# Mutations at the interface between a minibinder and an ABC transporter ATP-binding protein

The binder covers an elongated surface on a bacterial ABC transporter ATP-binding protein. One end offers a tyrosine, a histidine and a glutamine, the middle is a partly hydrophobic stretch beside an acidic side chain, and the other end is made of strands, loops and a helix. A 68-residue minibinder lies along this surface with two helices and their connecting loop. All structures here are predicted, and each effect on binding is computed from them rather than measured.

Target sequence: MSEQPSAQAVAPGPQAETQVATQSDKILDVKDLHTYFFTDLGVARALNGVTYSIPREKVLGVVGESGCGKSVTALSIMQLVQPPGRIVRGEIVLHRQTGKGEEDVVITHLDRHSAEMRRIRGAEIAMIFQEPMTSLNPVYTIGAQIMEAVLLHHDVDKAEARARAIRMLDRVGMPSPEIVVDQYPHQISGGMRQRAMIALALSCSPSLLIADEPTTALDVTTEAQILDLMRELQHDIGMSIMFITHDLGVIAQMADEVVIMYLGRIVEQSPVVPLFYDPKHPYTKALLRSIPHISAERNKERLQPIRGVVPNPYSRISGCPFHPRCDSFMPGVCDVKVPGVTRLDDNRTVRCFLYSDRVEENNEQPS

Starting binder: MSKEELKKEFDELKEKMGKLWKQFWRLQVEIYAFGDDEKLKEEKKEFREQFEEMFKKFDELHEKMEKA

Modelled complex:
Amino acid sequence: MSEQPSAQAVAPGPQAETQVATQSDKILDVKDLHTYFFTDLGVARALNGVTYSIPREKVLGVVGESGCGKSVTALSIMQLVQPPGRIVRGEIVLHRQTGKGEEDVVITHLDRHSAEMRRIRGAEIAMIFQEPMTSLNPVYTIGAQIMEAVLLHHDVDKAEARARAIRMLDRVGMPSPEIVVDQYPHQISGGMRQRAMIALALSCSPSLLIADEPTTALDVTTEAQILDLMRELQHDIGMSIMFITHDLGVIAQMADEVVIMYLGRIVEQSPVVPLFYDPKHPYTKALLRSIPHISAERNKERLQPIRGVVPNPYSRISGCPFHPRCDSFMPGVCDVKVPGVTRLDDNRTVRCFLYSDRVEENNEQPS
Amino acid sequence: MSKEELKKEFDELKEKMGKLWKQFWRLQVEIYAFGDDEKLKEEKKEFREQFEEMFKKFDELHEKMEKA
């Protein structure tokens, strides 16, 4: 006679069992992502266990110095990493919403040439690249590229696809959209190219936009206009944005949440306001001091570049990757083991031994 | 300078530009992975110079084809 009242002793939360009323707050999860490049010079480990989430219908800023892995993360999400690069470990999960509820798609399990991955690119996840001529194919008109995306993902004829292209160009504030639709990318200005890239990216109303330094090449006035446009469209469409930049001033304007990346790892994650007023990781503190706009608000310190340089991607650094450049370096601690993730209150995390003794979990390295 | 000859030249130029654009894409992936060192900066400059030359020819041919 086994007495069974099992351990049904479920500790109910404040209200039992309706916690599932909010499905996922996240549109995309990146889990322990490793992306390596196998070259004649050795193995460049661009991403070394990247873990973060993109909040639904909000803007996530991804910040770090050049070469830290920001853009490789975007390429990995889009399955655009080409040989000699390879995703060697980890998962990328898209939390797709359908008429029947939420469906999880493990993007890293898809063949990058599959029909499903091609549908995800453009219709569900769109990307804007930093280099202008990378984003727009020079041998097609602006209209032809937008129409191609529309026709691939929707059952409409060419006349309707053209009308949609013109309407999207108008929506992004393009002057004379009925003329621009028939122009090639090199025949329009840099600011017009930026608007065309946005129109192309948004042509199928994606759930997620990945924007890789979309305003770096623009003057201050044009940058402000493009950033304002992107916020308006984000709000109107209700989409999520992953905004990659090295400019924390832009992040202050655009982002709801921020991740700070160093040498292929997330070293701090935070809502934007606490990040600026109470940065936790020494790297984040150094980044904030190096930005004229933010430092001037503190009203007394000279601008301070971060000392040292970002190591090359072939480097193998013992312990915390930032320790050679860290003003809070603790010998015998930071140079021995890699800090694990410490959860702080208020939706914040940090990888730093100033905040805990946690160590990154040891995993066997892929060969 | 017949219509057929102009179209053939234009189509050939578009094909060359498309191939160059794919090569430029591979360069951008290298820059993302390894940073923009001096060799990659020089390669990028060479691609830009080739593109600018091809854009000038593109506009010339395109304009002639519109008039024909």

At the start, binder helix 1 runs from target V139 past M133 and E131 to S71 and L75, and the loop places binder F34 against target F37. Helix 2 returns past target E131 to Y184, H186 and Q187. Each step mutates the reference, the best design so far, and is compared with it.

## The two helices and the approach to the loop

Step 1 combines K14->Y, Q28->E and F55->L, and predicted affinity falls sharply. In the reference, K14 and Q28 of helix 1 rest on target V139 and E131, respectively, while F55 of helix 2 contacts target M133, P138 and H186. The variant cannot be placed reliably, so its contacts are unknown. A glutamate could repel target E131, and leucine offers less surface than phenylalanine, but this step cannot separate the three mutations.

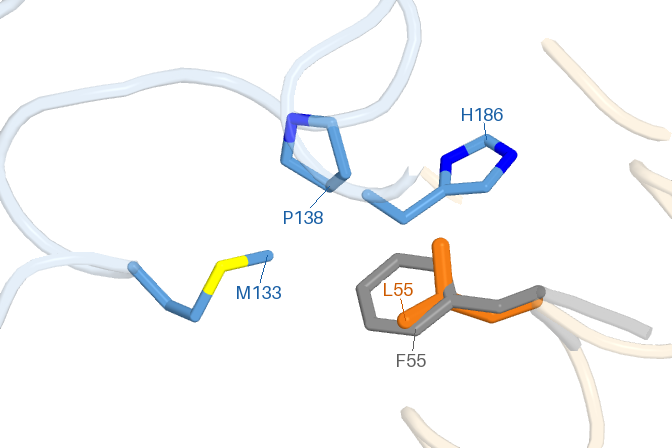
F55->L beside target M133, P138 and H186, with the old side chain in gray, the new one in orange and target residues in blue. Each close-up shows one of several predicted models, with close polar atoms joined by dashes; the discussion ignores those that don't recur across predictions.

In step 2, F55->W, predicted affinity falls. Tryptophan keeps the contacts with target M133 and H186 but loses P138, and binder M17 loses that proline too. The larger ring probably fits less well between the helices and the target, even though it is still aromatic.

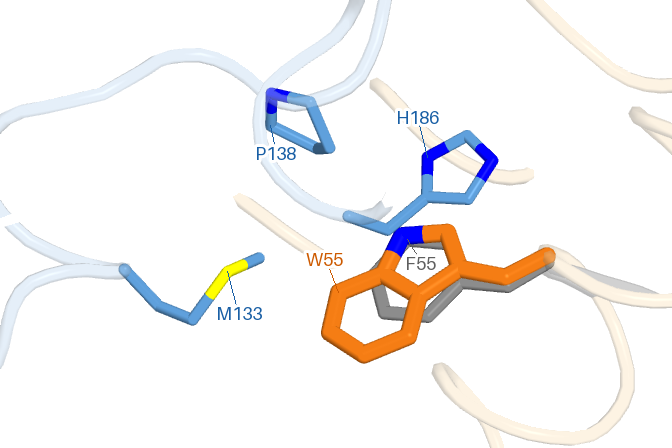
F55->W with target M133, P138 and H186.

A33->R, at the end of helix 1, brings a large fall in predicted affinity in step 3. Like alanine, the arginine touches target F37, and it also reaches P84. However, neighboring binder F34 loses target F37 and A44, and binder Q28 loses target E131. The long, charged side chain appears to gain its extra contact by disturbing the packing around it.

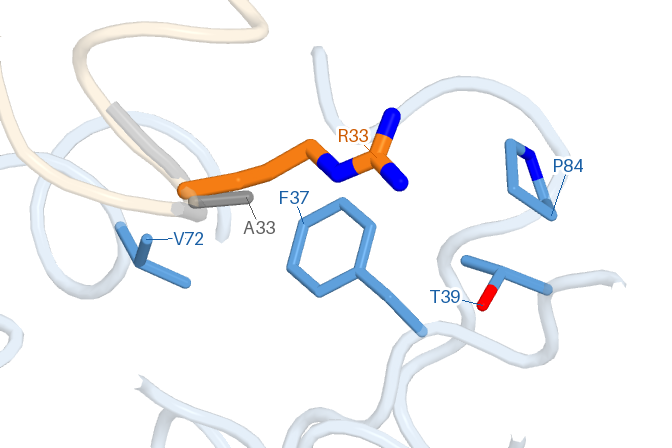
A33->R near target F37, T39, V72 and P84.

Step 4 makes F10->I, F24->W and Y32->F along helix 1, and predicted affinity is about unchanged. Position 10 gives up a marginal contact with target Y184. W24 stays on target E131 and adds a hydrogen bond to T134. Without the tyrosine hydroxyl, F32 loses the hydrogen bond to target D212, but keeps S71 and L75 and adds F129. Elsewhere, binder Q28 and K44 disengage from target E131, and binder F34 from target Y314. Gains and losses may cancel, and the mutations are not kept.

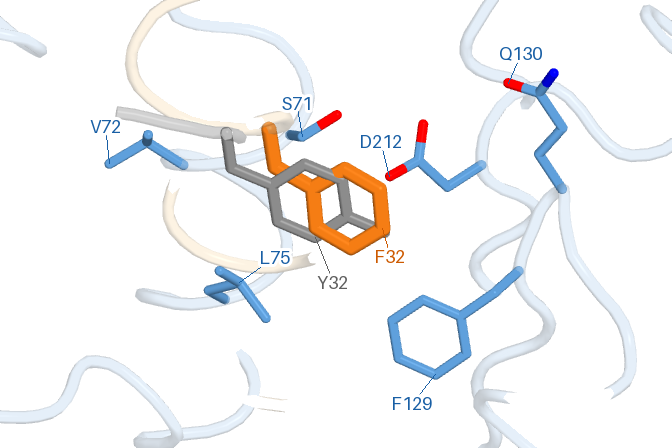
Y32->F among target residues including S71, L75, F129 and D212.

## Helix 2 at target Y184 to Q187

Predicted affinity falls steeply with F58->D in step 5. The original phenyl ring lies against target Y184 and H186, whereas the variant has no dependable binding geometry. A short, charged aspartate is presumably a poor substitute against these two rings, since it covers little of them and is costly to remove from water.

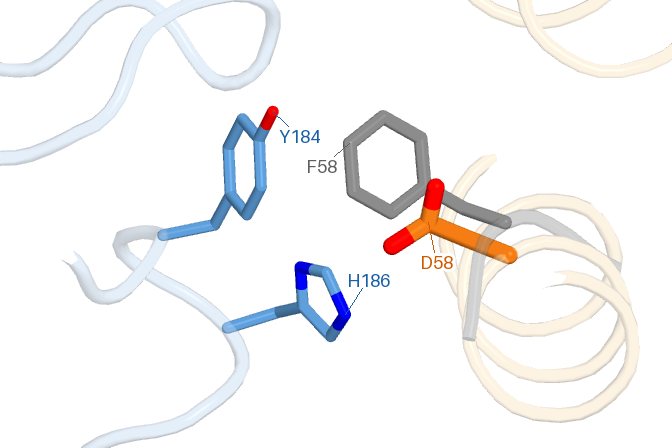
F58->D beside target Y184 and H186.

Step 6 makes F55->L alone, and predicted affinity drops far below that of the reference. The contacts of F55 with target M133, P138 and H186 give way to an uncertain placement of the whole binder. This mutation is enough to produce a loss like that of step 1, although the other two mutations there need not be harmless. With both leucine and tryptophan ranking lower, the site seems to favor the size and flat shape of phenylalanine.

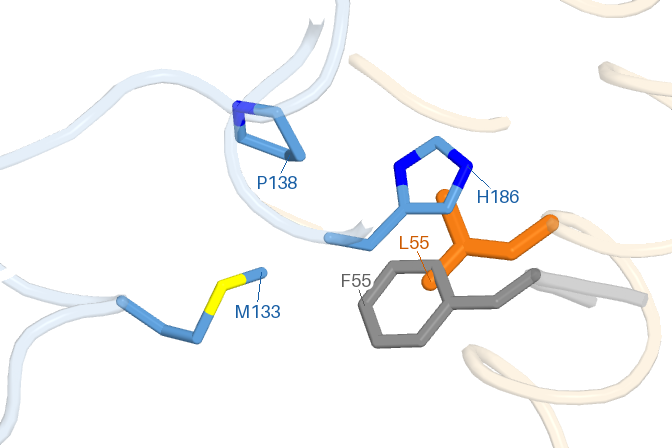
The single mutation F55->L with target M133, P138 and H186.

With D59->Q in step 7, predicted affinity falls by a wide margin. Binder D59 forms hydrogen bonds with target H186 and Q187, and no reliable complex emerges for the variant. Glutamine can also form hydrogen bonds, but it is longer and neutral, which suggests that the reach or charge of aspartate matters.

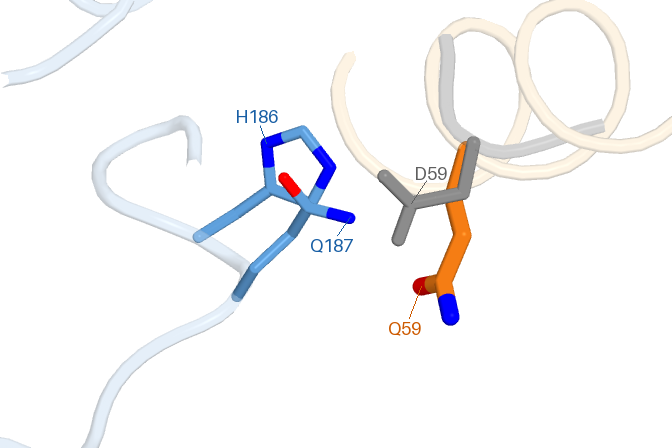
D59->Q beside target H186 and Q187.

## The interface edge and target E131

Step 8, R26->N in helix 1, leaves predicted affinity essentially level and is not carried forward. Both side chains only graze target Q82. This peripheral position apparently depends little on the length or charge of arginine.

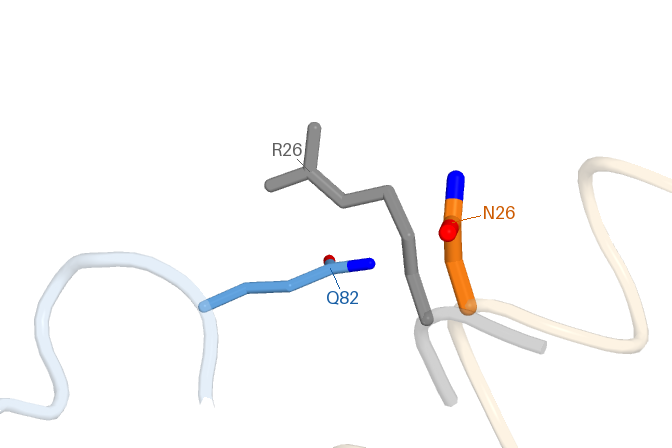
R26->N near target Q82.

Step 9 introduces R48->P, and predicted affinity falls. Arginine forms a salt bridge with target E131, while proline makes no persistent contact. Binder K44 also loses its salt bridge to E131, and binder Q28 its packing there. Besides removing a positive charge, proline lacks a backbone amide hydrogen and may distort helix 2, so either effect could contribute.

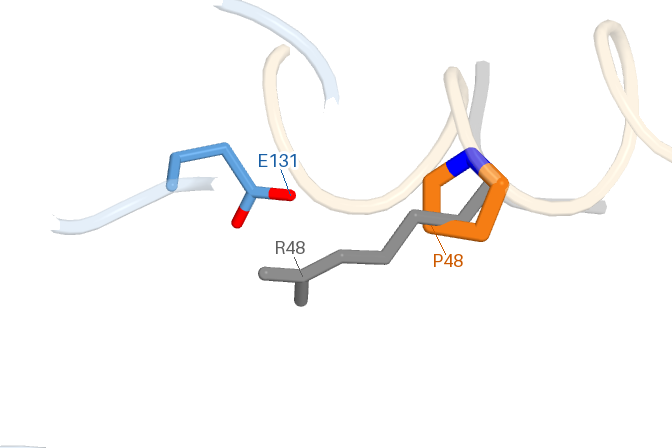
R48->P beside target E131.

Step 10 puts K44->H, F51->V and D59->P into helix 2, with a fall in predicted affinity. H44 lacks the salt bridge to target E131, and V51 loses a faint contact with target P138. P59 touches target H186 but lacks aspartate's hydrogen bonds to H186 and Q187.

The changes extend further. Binder R26, V29 and F58 gain contacts with target Q82, L75 and V139, respectively, while binder W21 loses its hydrogen bond to the target M133 backbone, and binder F24 and Q28 leave target E131. The new packing seems insufficient to offset the losses, though no single mutation can be blamed. The starting design remains the reference.

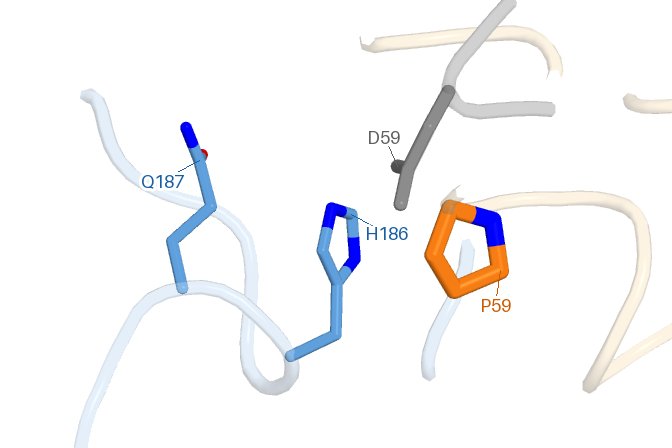
D59->P with target H186 and Q187.

## The loop and the end of helix 1

In step 11, G35->P, predicted affinity rises, and the variant becomes the reference. The loop glycine has no lasting contact, whereas proline sits against target G67, and binder V29 now meets target L75. Proline restricts the backbone, so it may hold the loop in a suitable shape while adding a small nonpolar surface.

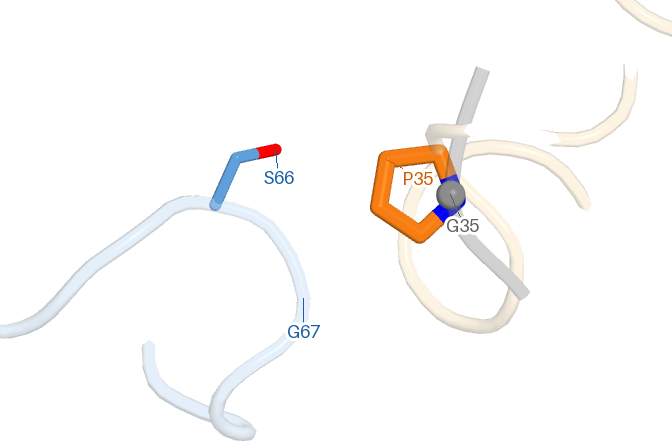
G35->P beside target S66 and G67.

Y32->L follows in step 12, and predicted affinity rises, so L32 joins P35 in the reference. In the P35 design, Y32 contacts target S71, L75 and F129 and no longer shows its initial hydrogen bond to D212. Leucine keeps the same three partners. Binder W21 gains packing and a backbone hydrogen bond with target L136, while binder W25 loses target F129 and binder F34 loses target T39 and Y314. The local contacts do not explain the gain, although a smaller side chain may let helix 1 settle differently.

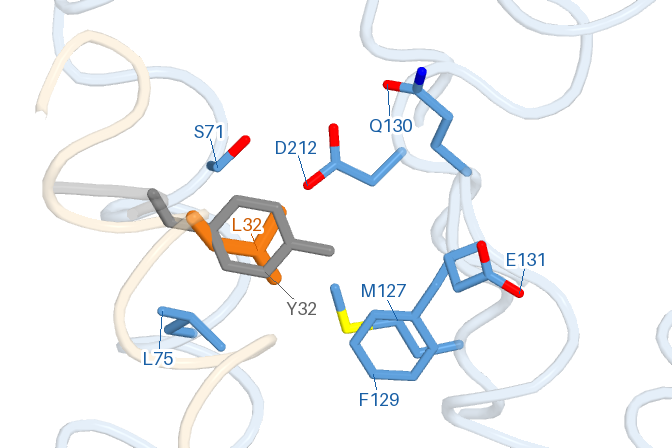
Y32->L among target residues including S71, L75, F129 and D212.

Step 13 makes P35->D, and predicted affinity falls sharply. Aspartate replaces proline's packing on target G67 with hydrogen bonds to S66 and the G67 backbone, but binder F34 loses target A44 and P313. The new bonds may not repay the cost of desolvating a charge and loosening the loop. P35 stays.

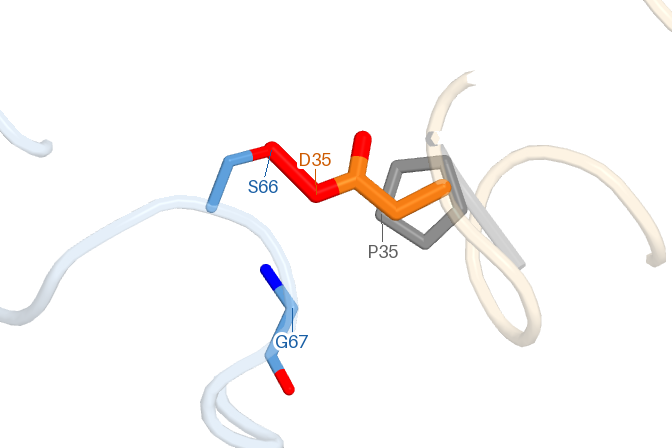
P35->D with target S66 and G67.

## The face of helix 1 and the polar contacts of helix 2

Step 14 combines W21->D, F24->M and V29->P, and the fall in predicted affinity is large. In the reference, W21 bonds to the backbone of target M133 and L136 and lies against L136, N137 and P138. Binder F24 covers target E131 and M133, and binder V29 touches target L75. The variant yields no trustworthy pose. Loss of the indole is a plausible cause, but so are removal of the F24 ring and a proline within helix 1.

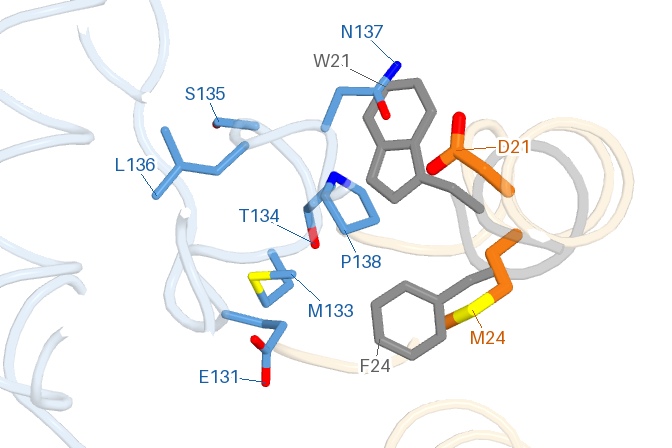
W21->D and F24->M, laid onto the earlier design's pose, near target E131 and M133 through P138.

Step 15 brings together W25->Y, V29->L and H62->E; predicted affinity rises, and all three are carried forward. Y25 keeps tryptophan's contact with target T134 but not L80. Position 29 exchanges target L75 for Q82. On helix 2, E62 forms a hydrogen bond with target Q187, where histidine has no stable partner. That bond could account for some of the gain, but its share cannot be separated from the repacking of helix 1.

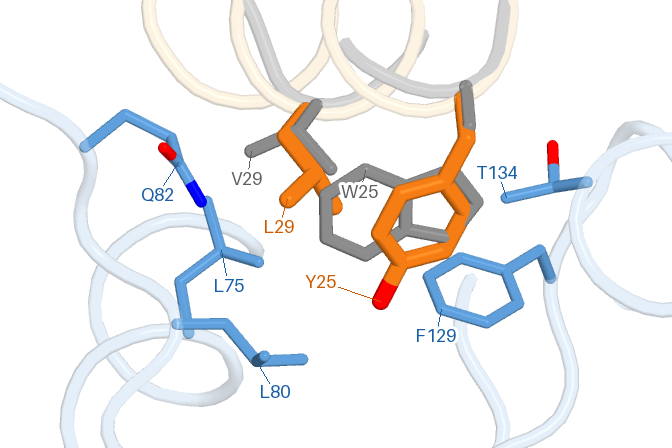
V29->L and W25->Y with target L75, L80, Q82, F129 and T134.

With K44->R in step 16, predicted affinity holds about steady, and the reference keeps lysine. K44 forms a salt bridge with target E131, whereas arginine finds no consistent contact despite having the same charge. This bridge therefore seems to contribute little, perhaps because binder R48 also pairs with E131.

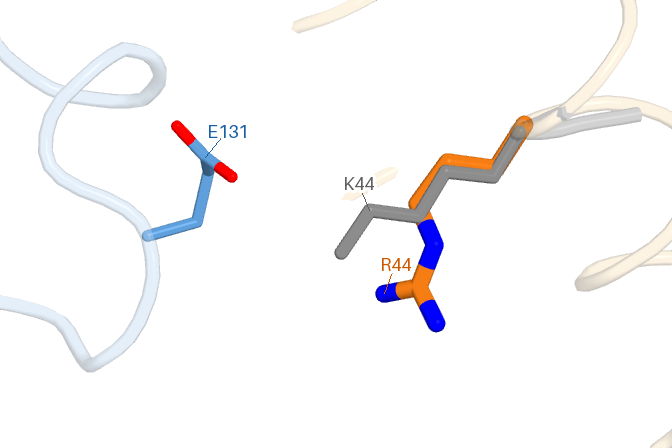
K44->R near target E131.

## The complete interface

The best design is the one from step 15, carrying W25->Y, V29->L, Y32->L, G35->P and H62->E. Its predicted affinity is far above that of the start, and its interface is modelled with confidence.

Final binder: MSKEELKKEFDELKEKMGKLWKQFYRLQLEILAFPDDEKLKEEKKEFREQFEEMFKKFDELEEKMEKA

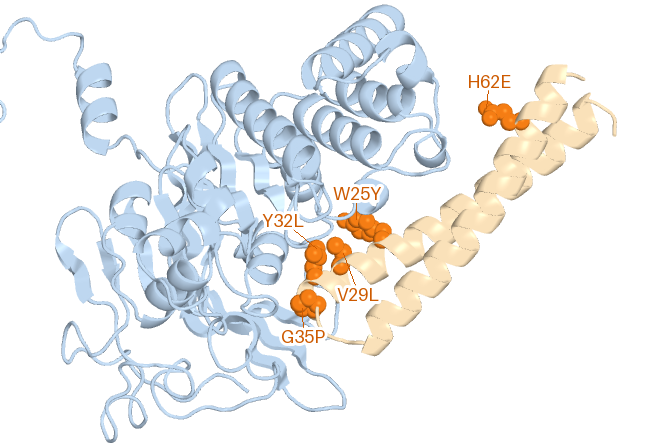
The final complex, with the target in pale blue, the binder in pale orange and side chains that differ from the start as orange spheres.

On helix 2, the predictions favor phenylalanine at 55 against target P138 and H186, phenylalanine at 58 against target Y184 and H186, and aspartate at 59 for target H186 and Q187. Target E131 appears to suit a positive partner such as binder R48, while binder positions 44 and 26 each tolerate a substitution.

On helix 1, the favored design keeps W21 and F24 over the target stretch from E131 to P138, although W21 is never changed alone. The predictions prefer leucine to tyrosine at 32, against target S71, L75 and F129, along with a small residue at 33 and proline at 35 in the loop. Binder Y25, L29 and E62 are favored as a set.

The models argue against resizing F55, putting aspartate at 58 or glutamine at 59, and probably against proline within either helix. They also disfavor charged replacements on either side of binder F34, which add contacts of their own while that ring loses part of its packing.